Swapping side chains on an antibody against acyl carrier protein

The target, acyl carrier protein from Leeia: MTDQTILDHIKQILSENFEIEPERVHAGANLFTEFDLDSIDAVELAIGLQKLTGRRIQPQDFKEVRTVGDVIAAVQQLLAA

The starting antibody Fv: VH: EVQLVESGGGLVQPDGSLRLSCAVSGYSITSGSNWNWIRQTPGKGLEWVASVTKRGELLYNPSVKGRITISRDGSKNTFYLQMNSLRAEDTAVYYCAKSTIISFVRMFGVWGQGTLVTVSS VL: DIQLTQSPSSLSASVGDRVTITCRASKSISILWLNLLNWYQQKPGRAPKLLIYAADSLQSGVPSRFSGSGSGTDFTLTISSLQPEDFATYYCQQSYGPPYTFGQGTKVEIK

Modelled complex:
């Protein structure tokens, strides 16, 4: 799965669950300072990524995540396993 | 740099009313975040009073519900605490604070200097 | 409501001492991998200042002698070698949900 395809799915998750315009979503966008995502939003994001990958998200997968690009990298690692 | 400055504190009679203001610079209060009032007394310590959330939802501590209203004015980049039916236990230093989120965890990251509200007999 | 109980309420210590402060929550304040417990320092006449977020993460600009640990209901703030500027009151605070609550504070004084 390409980074662009993953990005498009992330845009869909953020739009559907958090009302974030897809045009604001790019690899450099910070999840916290730009989108204000908190602990409840982390639960919804984890659910969306499990649906995308078919894989269970582990706590360590999110520990270092800061940007949309970090989420893309985390998804690629899950798919490669 | 984000800065918050409280004003409007002072002496008020029991059962009186007072409106506190928090002027915000360096960040638009309508762009996001949660905007908060926290008060402090020697007896009760730090107590969260009210917030307006990133979606405009109003949250109140049950201890002040029905007597206290939080609001915001985007054109002035200012949010307010309207306090009615004031009691002796409302005497405190009132801080305004901006929420900060780091790694999905919310905290009170930026604080004002505080304004004293005294409810006298 | 989630009650946070700090221990001790006050302590006296010398410069160079190792100081440990605990915070116990009345219920778990963890979601997924997140520990929704923050620590603040407050000096007289000033607003609280964030030290540690998410139980163990150091805020930018905070000296490395400060550290935090814990999960679930039990949390600890440690100052490895107390400095003159560390004499203050320390508060834990939960961001699990409203009403957001603080511990009663721990005052660290010069012996």
């Amino acid at each position: 799965m390409t980074d662009q395809t993953i990005l498009d799915h992330i845009k869909q998750i953020l739009s559907e669950n958090f009302e974030i315009e897809p045009e604001r979503v790019h690899a450099g966008a910070n999840l916290f300072t730009e989108f204000d995502l908190d602990s409840i939003d982390a639960v919804e994001l984890a659910i969306g990524l499990q649906k995308l990958t078919g894989r269970r998200i582990q706590p360590q997968d999110f520990k270092e995540v800061r940007t949309v690009g970090d989420v893309i990298a985390a998804v690629q690692q899950l798919l490669a396993a | 740099e984000v800065q918050l400055v409280e004003s409007g504190g002072g002496l008020v009679q029991p059962d009186g009313s007072l409106r506190l203001s928090c002027a915000v610079s360096g960040y638009s209060i309508t762009s996001g975040s949660n905007w908060n009032w926290i008060r402090q007394t020697p007896g009760k310590g730090l107590e969260w009073v009210a917030s307006v959330t990133k979606r405009g939802e109003l949250l109140y501590n049950p201890s002040v519900k029905g007597r206290i209203t939080i609001s915001r004015d985007g054109s002035k980049n200012t949010f307010y605490l309207q306090m009615n039916s004031l009691r002796a236990e409302d005497t405190a230093v009132y801080y305004c604070a901006k929420s900060t989120i780091i790694s999905f965890v919310r905290m009170f990251g930026v604080w004002g200097q505080g304004t004293l509200v005294t409810v006298s007999s | 409501d989630i009650q946070l109980t700090q221990s001790p309420s006050s302590l006296s210590a010398s410069v160079g001492d190792r100081v440990t402060i605990t915070c116990r929550a009345s219920k778990s304040i963890s979601i997924l991998w997140l520990n929704l417990l923050n620590w603040y320092q407050q000096k007289p006449g000033r607003a609280p200042k964030l030290l540690i977020y998410a139980a163990d993460s150091l805020q930018s600009g905070v000296p490395s002698r400060f550290s935090g640990s814990g999960s679930g209901t039990d949390f600890t703030l440690t100052i490895s070698s107390l400095q003159p500027e560390d004499f203050a009151t320390y508060y834990c605070q939960q961001s699990y949900g409203p009403p957001y609550t603080f511990g009663q504070g721990t005052k660290v004084e010069i012996k």

Binder residues are labelled HC (heavy chain) or LC (light chain) and numbered sequentially along each chain. Unlabelled residues belong to the target. All structures and outcomes here came from computational prediction of the interface, not from measurement.

The site centred on the target's acidic Asp36–Leu37–Asp38 loop and the helices around it. In the starting model, HC Ile101 and HC Phe104 from CDR-H3 lay against Phe32 and this loop, while HC Arg106 formed salt bridges with its aspartates. CDR-L1 covered Ser39, Ala42, Val43, Pro59 and Phe62. Each variant was built on the best design so far, called the parent.

Relative to the parent, HC Ser103→Phe with LC Leu36→Ala greatly weakened the predicted association. The serine had only grazed Phe32, and the leucine had rested on Ser39. The variant could not be placed reliably, so added bulk and lost packing both remained possible causes.

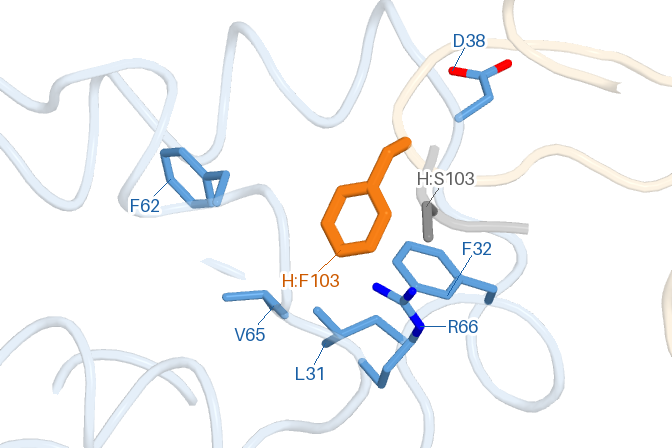
HC Ser103→Phe, laid onto the parent's pose near Phe32, Phe62 and Arg66, with the old side chain gray, the new one orange and target residues blue. Dashes in these pictures mark polar contacts in a single prediction; some don't hold up in repeat predictions, and the text doesn't count them.

The HC Gly32→Pro and HC Phe104→Trp variant was predicted to be better able to bind, and became the parent. Tryptophan kept the phenylalanine's packing and backbone hydrogen bond to Ser39, and its larger ring also reached Leu31. Proline brushed Glu34 and Phe35, where glycine had made no lasting contact. Fuller packing or a stiffer CDR-H1 might have helped.

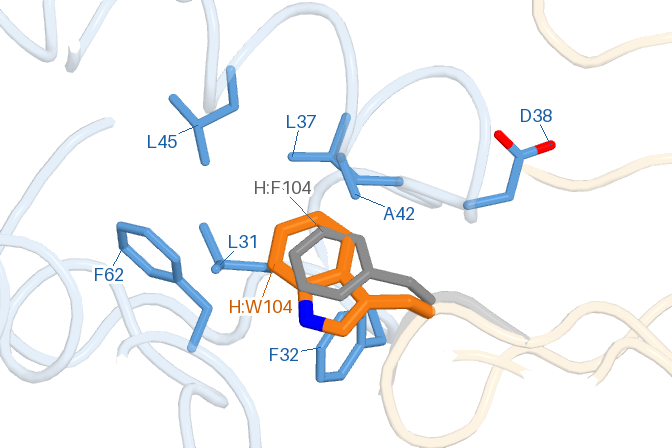
HC Phe104→Trp among Leu31, Phe32, Leu37 and Ala42.

With HC Ile101→Thr and LC Leu36→Ile, modelled engagement was essentially unchanged, and the parent stayed. Threonine traded packing on Phe32 for hydrogen bonds to that residue's backbone and to Asp36, while the LC contact with Ser39 faded. Gains and losses may have cancelled.

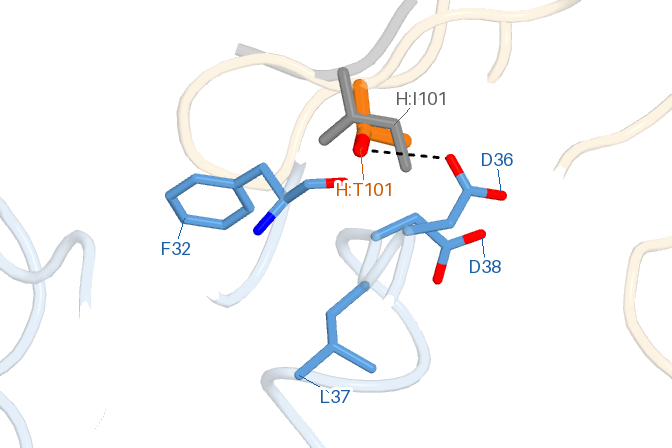
HC Ile101→Thr beside Phe32, Asp36, Leu37 and Asp38.

The HC Ile101→Tyr and HC Trp104→Thr variant was expected to bind far less tightly than the parent. Both original residues had nestled against Phe32 and the acidic loop, and without them no convincing pose emerged. Tyrosine may have crowded the loop, or threonine may have left a hydrophobic gap.

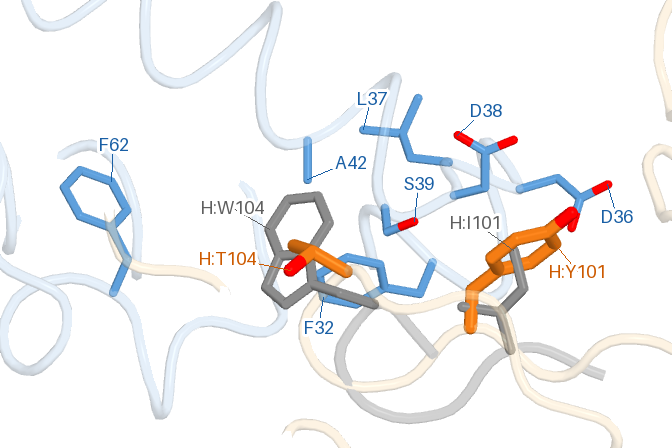
HC Ile101→Tyr and HC Trp104→Thr near Phe32, Leu37 and Ala42.

HC Arg106→Leu sharply weakened the computed association. Arginine had paired with Asp36 and Asp38, whereas the shorter, uncharged leucine held no stable contact. HC Lys54 picked up a salt bridge to Asp38, but apparently could not replace the missing charge.

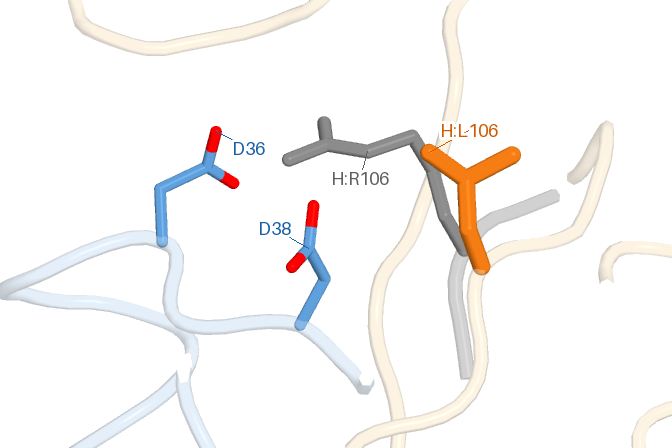
HC Arg106→Leu with Asp36 and Asp38.

HC Ile101→His was predicted to leave the binder much less able to bind. Histidine still touched Phe32 and added a hydrogen bond to Asp36, but gave up isoleucine's packing on Leu37 and Asp38. A flat ring probably fitted this spot poorly, despite the new bond.

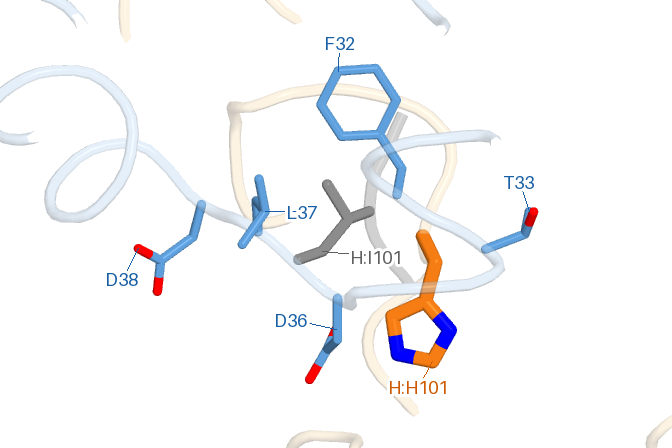
HC Ile101→His beside Phe32 and the Asp36–Asp38 loop.

The modelled outcome of HC Asn34→Lys with HC Arg106→His was a large loss. Lysine, like the asparagine before it, stayed at the fringe of the acidic loop, and histidine kept none of arginine's salt bridges. Being short and mostly neutral, histidine seemed a poor stand-in even with a new positive charge nearby.

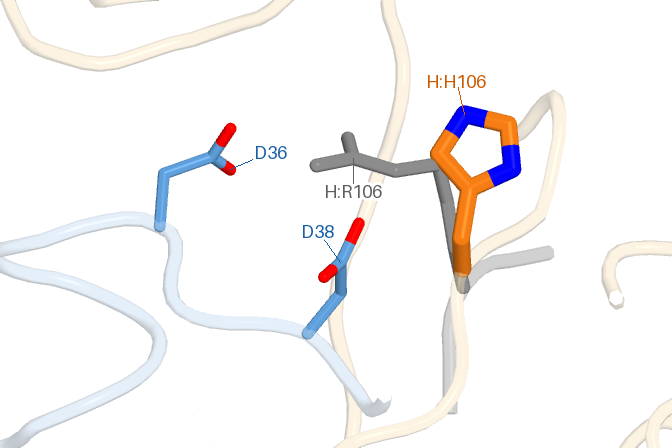
HC Arg106→His with Asp36 and Asp38.

The HC Ile101→Val variant was expected to bind more tightly, and became the parent. Valine stayed against Phe32, Asp36 and Asp38 but no longer reached Leu37. Contacts alone did not explain the gain, though a smaller branched side chain may have let the loop sit more comfortably.

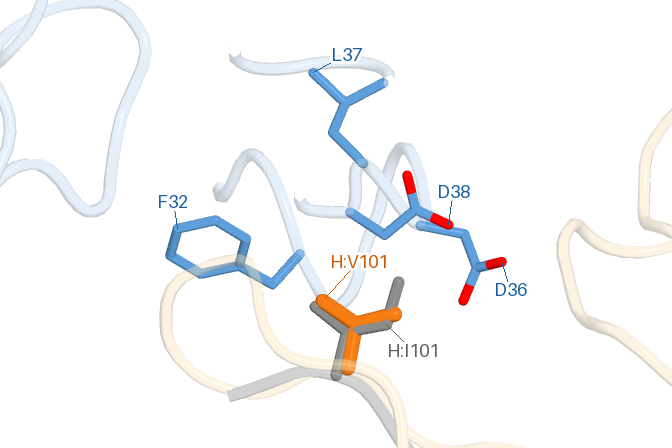
HC Ile101→Val beside Phe32, Asp36, Leu37 and Asp38.

Relative to this parent, HC Lys54→Pro weakened the predicted association. The CDR-H2 lysine had packed on Asp36, hydrogen-bonded to its backbone and formed a salt bridge with Asp41. Proline, lacking the charge and reach, only skimmed Asp36.

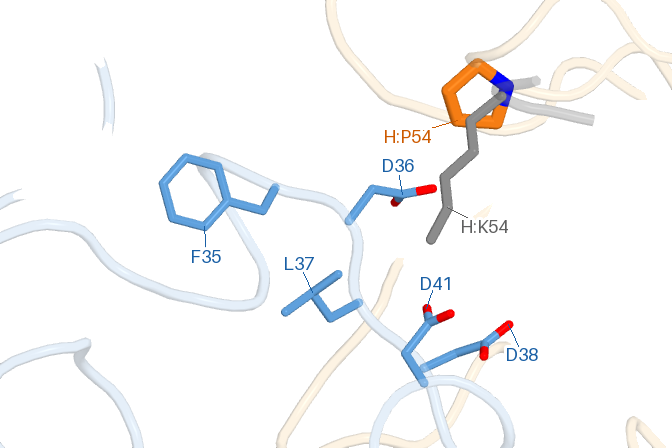
HC Lys54→Pro near Asp36, Asp38 and Asp41.

Reverting with HC Val101→Ile and HC Trp104→Phe left the binder much less able to bind in the prediction. Isoleucine regained Leu37, and the smaller ring lost Leu31 while touching Leu45. Elsewhere, HC Arg55 let go of Asn17 and Phe18, and HC Arg106 lost its hydrogen bond to the Asp36 backbone, suggesting that the swaps had shifted neighbouring contacts.

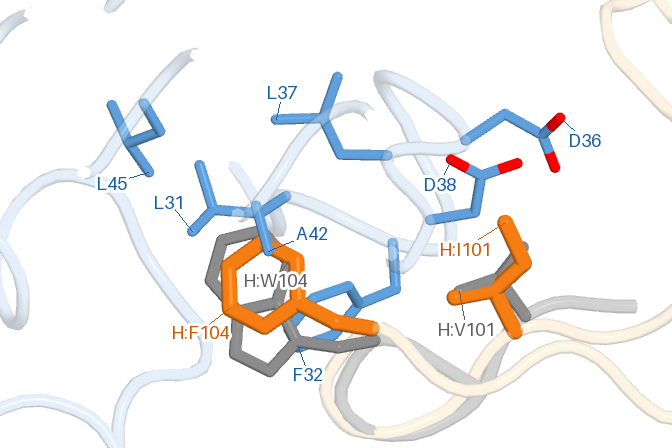
HC Val101→Ile and HC Trp104→Phe near Leu31, Phe32, Leu37 and Leu45.

For LC Trp33→Tyr with LC Leu36→Phe, the computed outcome was a steep loss of engagement. Tryptophan had spread across Pro59, Phe62 and Lys63. Tyrosine hydrogen-bonded to the Pro59 backbone and lay on Gln60 and Lys63, but left Phe62. The new phenylalanine still met Ser39, although LC Leu34 no longer did. Either lost hydrophobic cover or crowding could have been responsible.

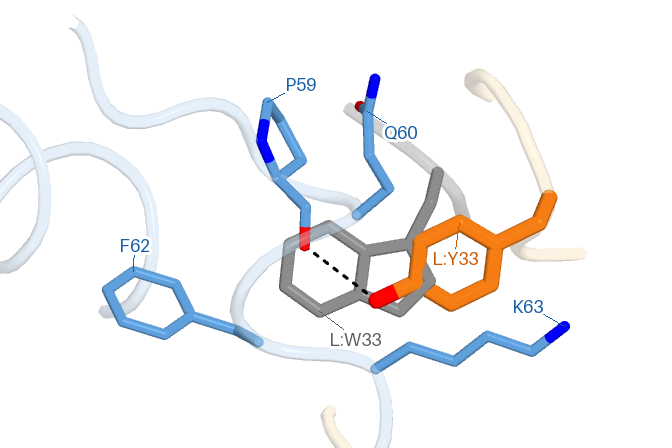
LC Trp33→Tyr beside Pro59, Gln60, Phe62 and Lys63.

The HC Ser103→Asp and LC Ile31→His variant was expected to bind more tightly, and took over as parent. Both positions had previously made only glancing contact. Aspartate now formed a salt bridge with Arg66, while histidine hydrogen-bonded to Ser39 and packed on Ile40. HC Trp104 also gained contact with Ser39 and Val65. Each swap found a complementary partner, so neither could take sole credit.

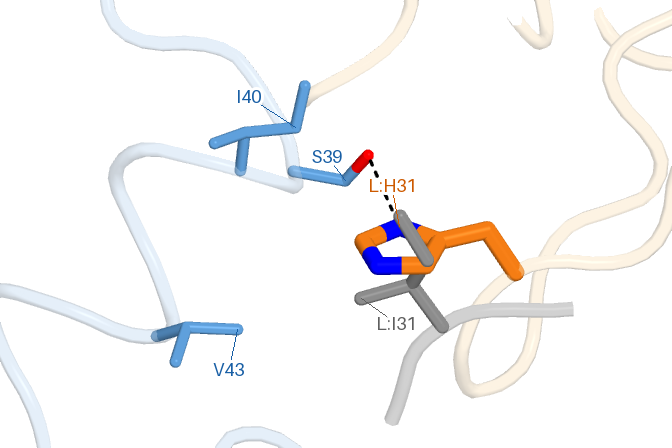
LC Ile31→His beside Ser39, Ile40 and Val43.

Reverting with HC Pro32→Gly and HC Trp104→Phe did not appreciably alter the predicted association, so the parent was kept. Glycine gave up proline's faint contacts. Phenylalanine lost Leu37 and tryptophan's hydrogen bonds to the Phe62 and Val65 backbones, yet retained the remaining packing and the backbone bond to Ser39. In this background, either aromatic seemed to suffice.

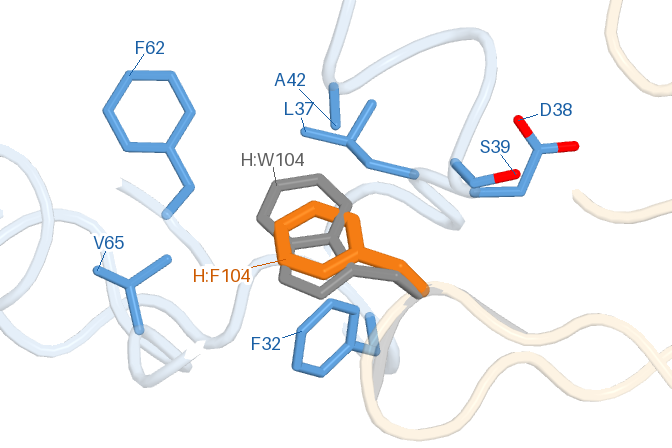
HC Trp104→Phe among Phe32, Ser39, Phe62 and Val65.

The HC Arg106→Tyr and LC Trp33→Phe variant was predicted to be far less able to bind. Tyrosine merely brushed Asp38, losing arginine's salt bridges and backbone hydrogen bond. Phenylalanine kept Gln60 and Lys63 but dropped Pro59 and Phe62, and LC His31 lost its bond to Ser39. Both swaps removed contacts, and the missing arginine echoed earlier losses.

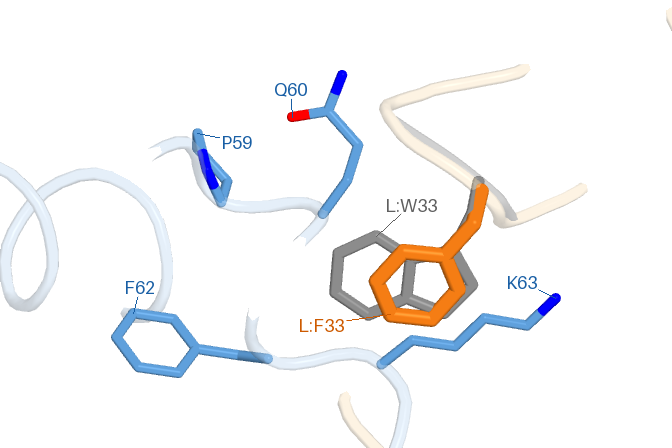
LC Trp33→Phe beside Pro59, Gln60, Phe62 and Lys63.

HC Asn34→Asp made no real change to modelled engagement, and was not carried forward. Asparagine had scarcely met Asp36, and aspartate placed a like charge near it. The position may have been too peripheral for repulsion to matter.

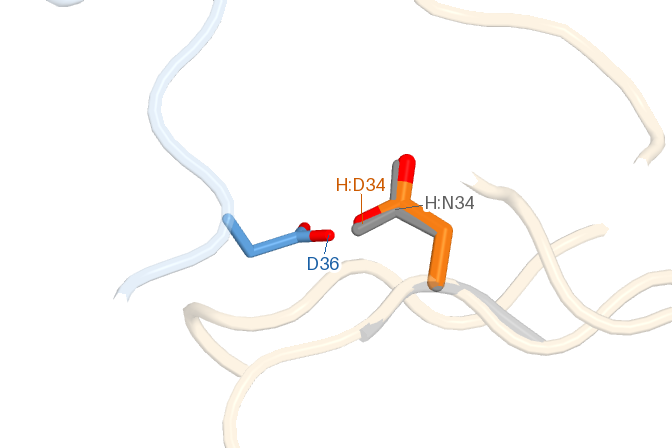
HC Asn34→Asp near Asp36.

The best design carried HC Gly32→Pro, HC Ile101→Val, HC Ser103→Asp, HC Phe104→Trp and LC Ile31→His. It had a confidently modelled interface and was predicted to bind far better than the start.

Its sequence: VH: EVQLVESGGGLVQPDGSLRLSCAVSGYSITSPSNWNWIRQTPGKGLEWVASVTKRGELLYNPSVKGRITISRDGSKNTFYLQMNSLRAEDTAVYYCAKSTVIDWVRMFGVWGQGTLVTVSS VL: DIQLTQSPSSLSASVGDRVTITCRASKSISHLWLNLLNWYQQKPGRAPKLLIYAADSLQSGVPSRFSGSGSGTDFTLTISSLQPEDFATYYCQQSYGPPYTFGQGTKVEIK

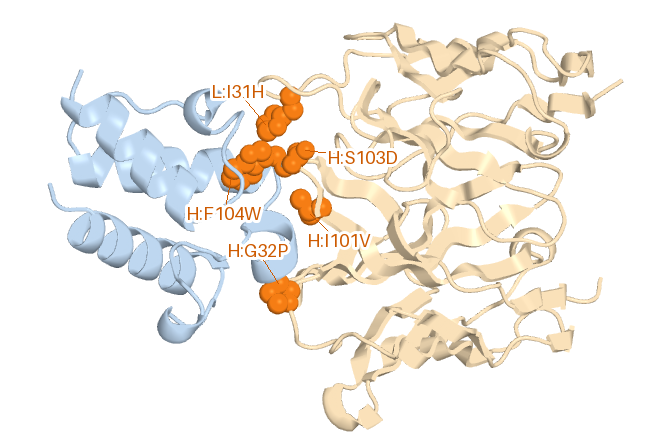
The final complex, with the target pale blue, the binder pale orange and side chains that differ from the start as orange spheres.

For this target, the predictions favored long, positive side chains facing the acidic patch: HC Arg106 for Asp36 and Asp38, and HC Lys54 for Asp36 and Asp41, with HC Arg55 alongside. Next to them, they favored a small branched residue at HC 101, ideally valine, and an aromatic at HC 104 against Leu31, Phe32 and Phe62. HC Asp103 opposite Arg66 and LC His31 at Ser39 helped as a pair. LC Trp33 looked worth keeping over Pro59 and Phe62, though it was never swapped alone.

The predictions argued against giving up the charges at HC 106 or HC 54, putting rings at HC 101, and shrinking LC 33. An extra hydrogen bond was not enough when packing was lost along the way.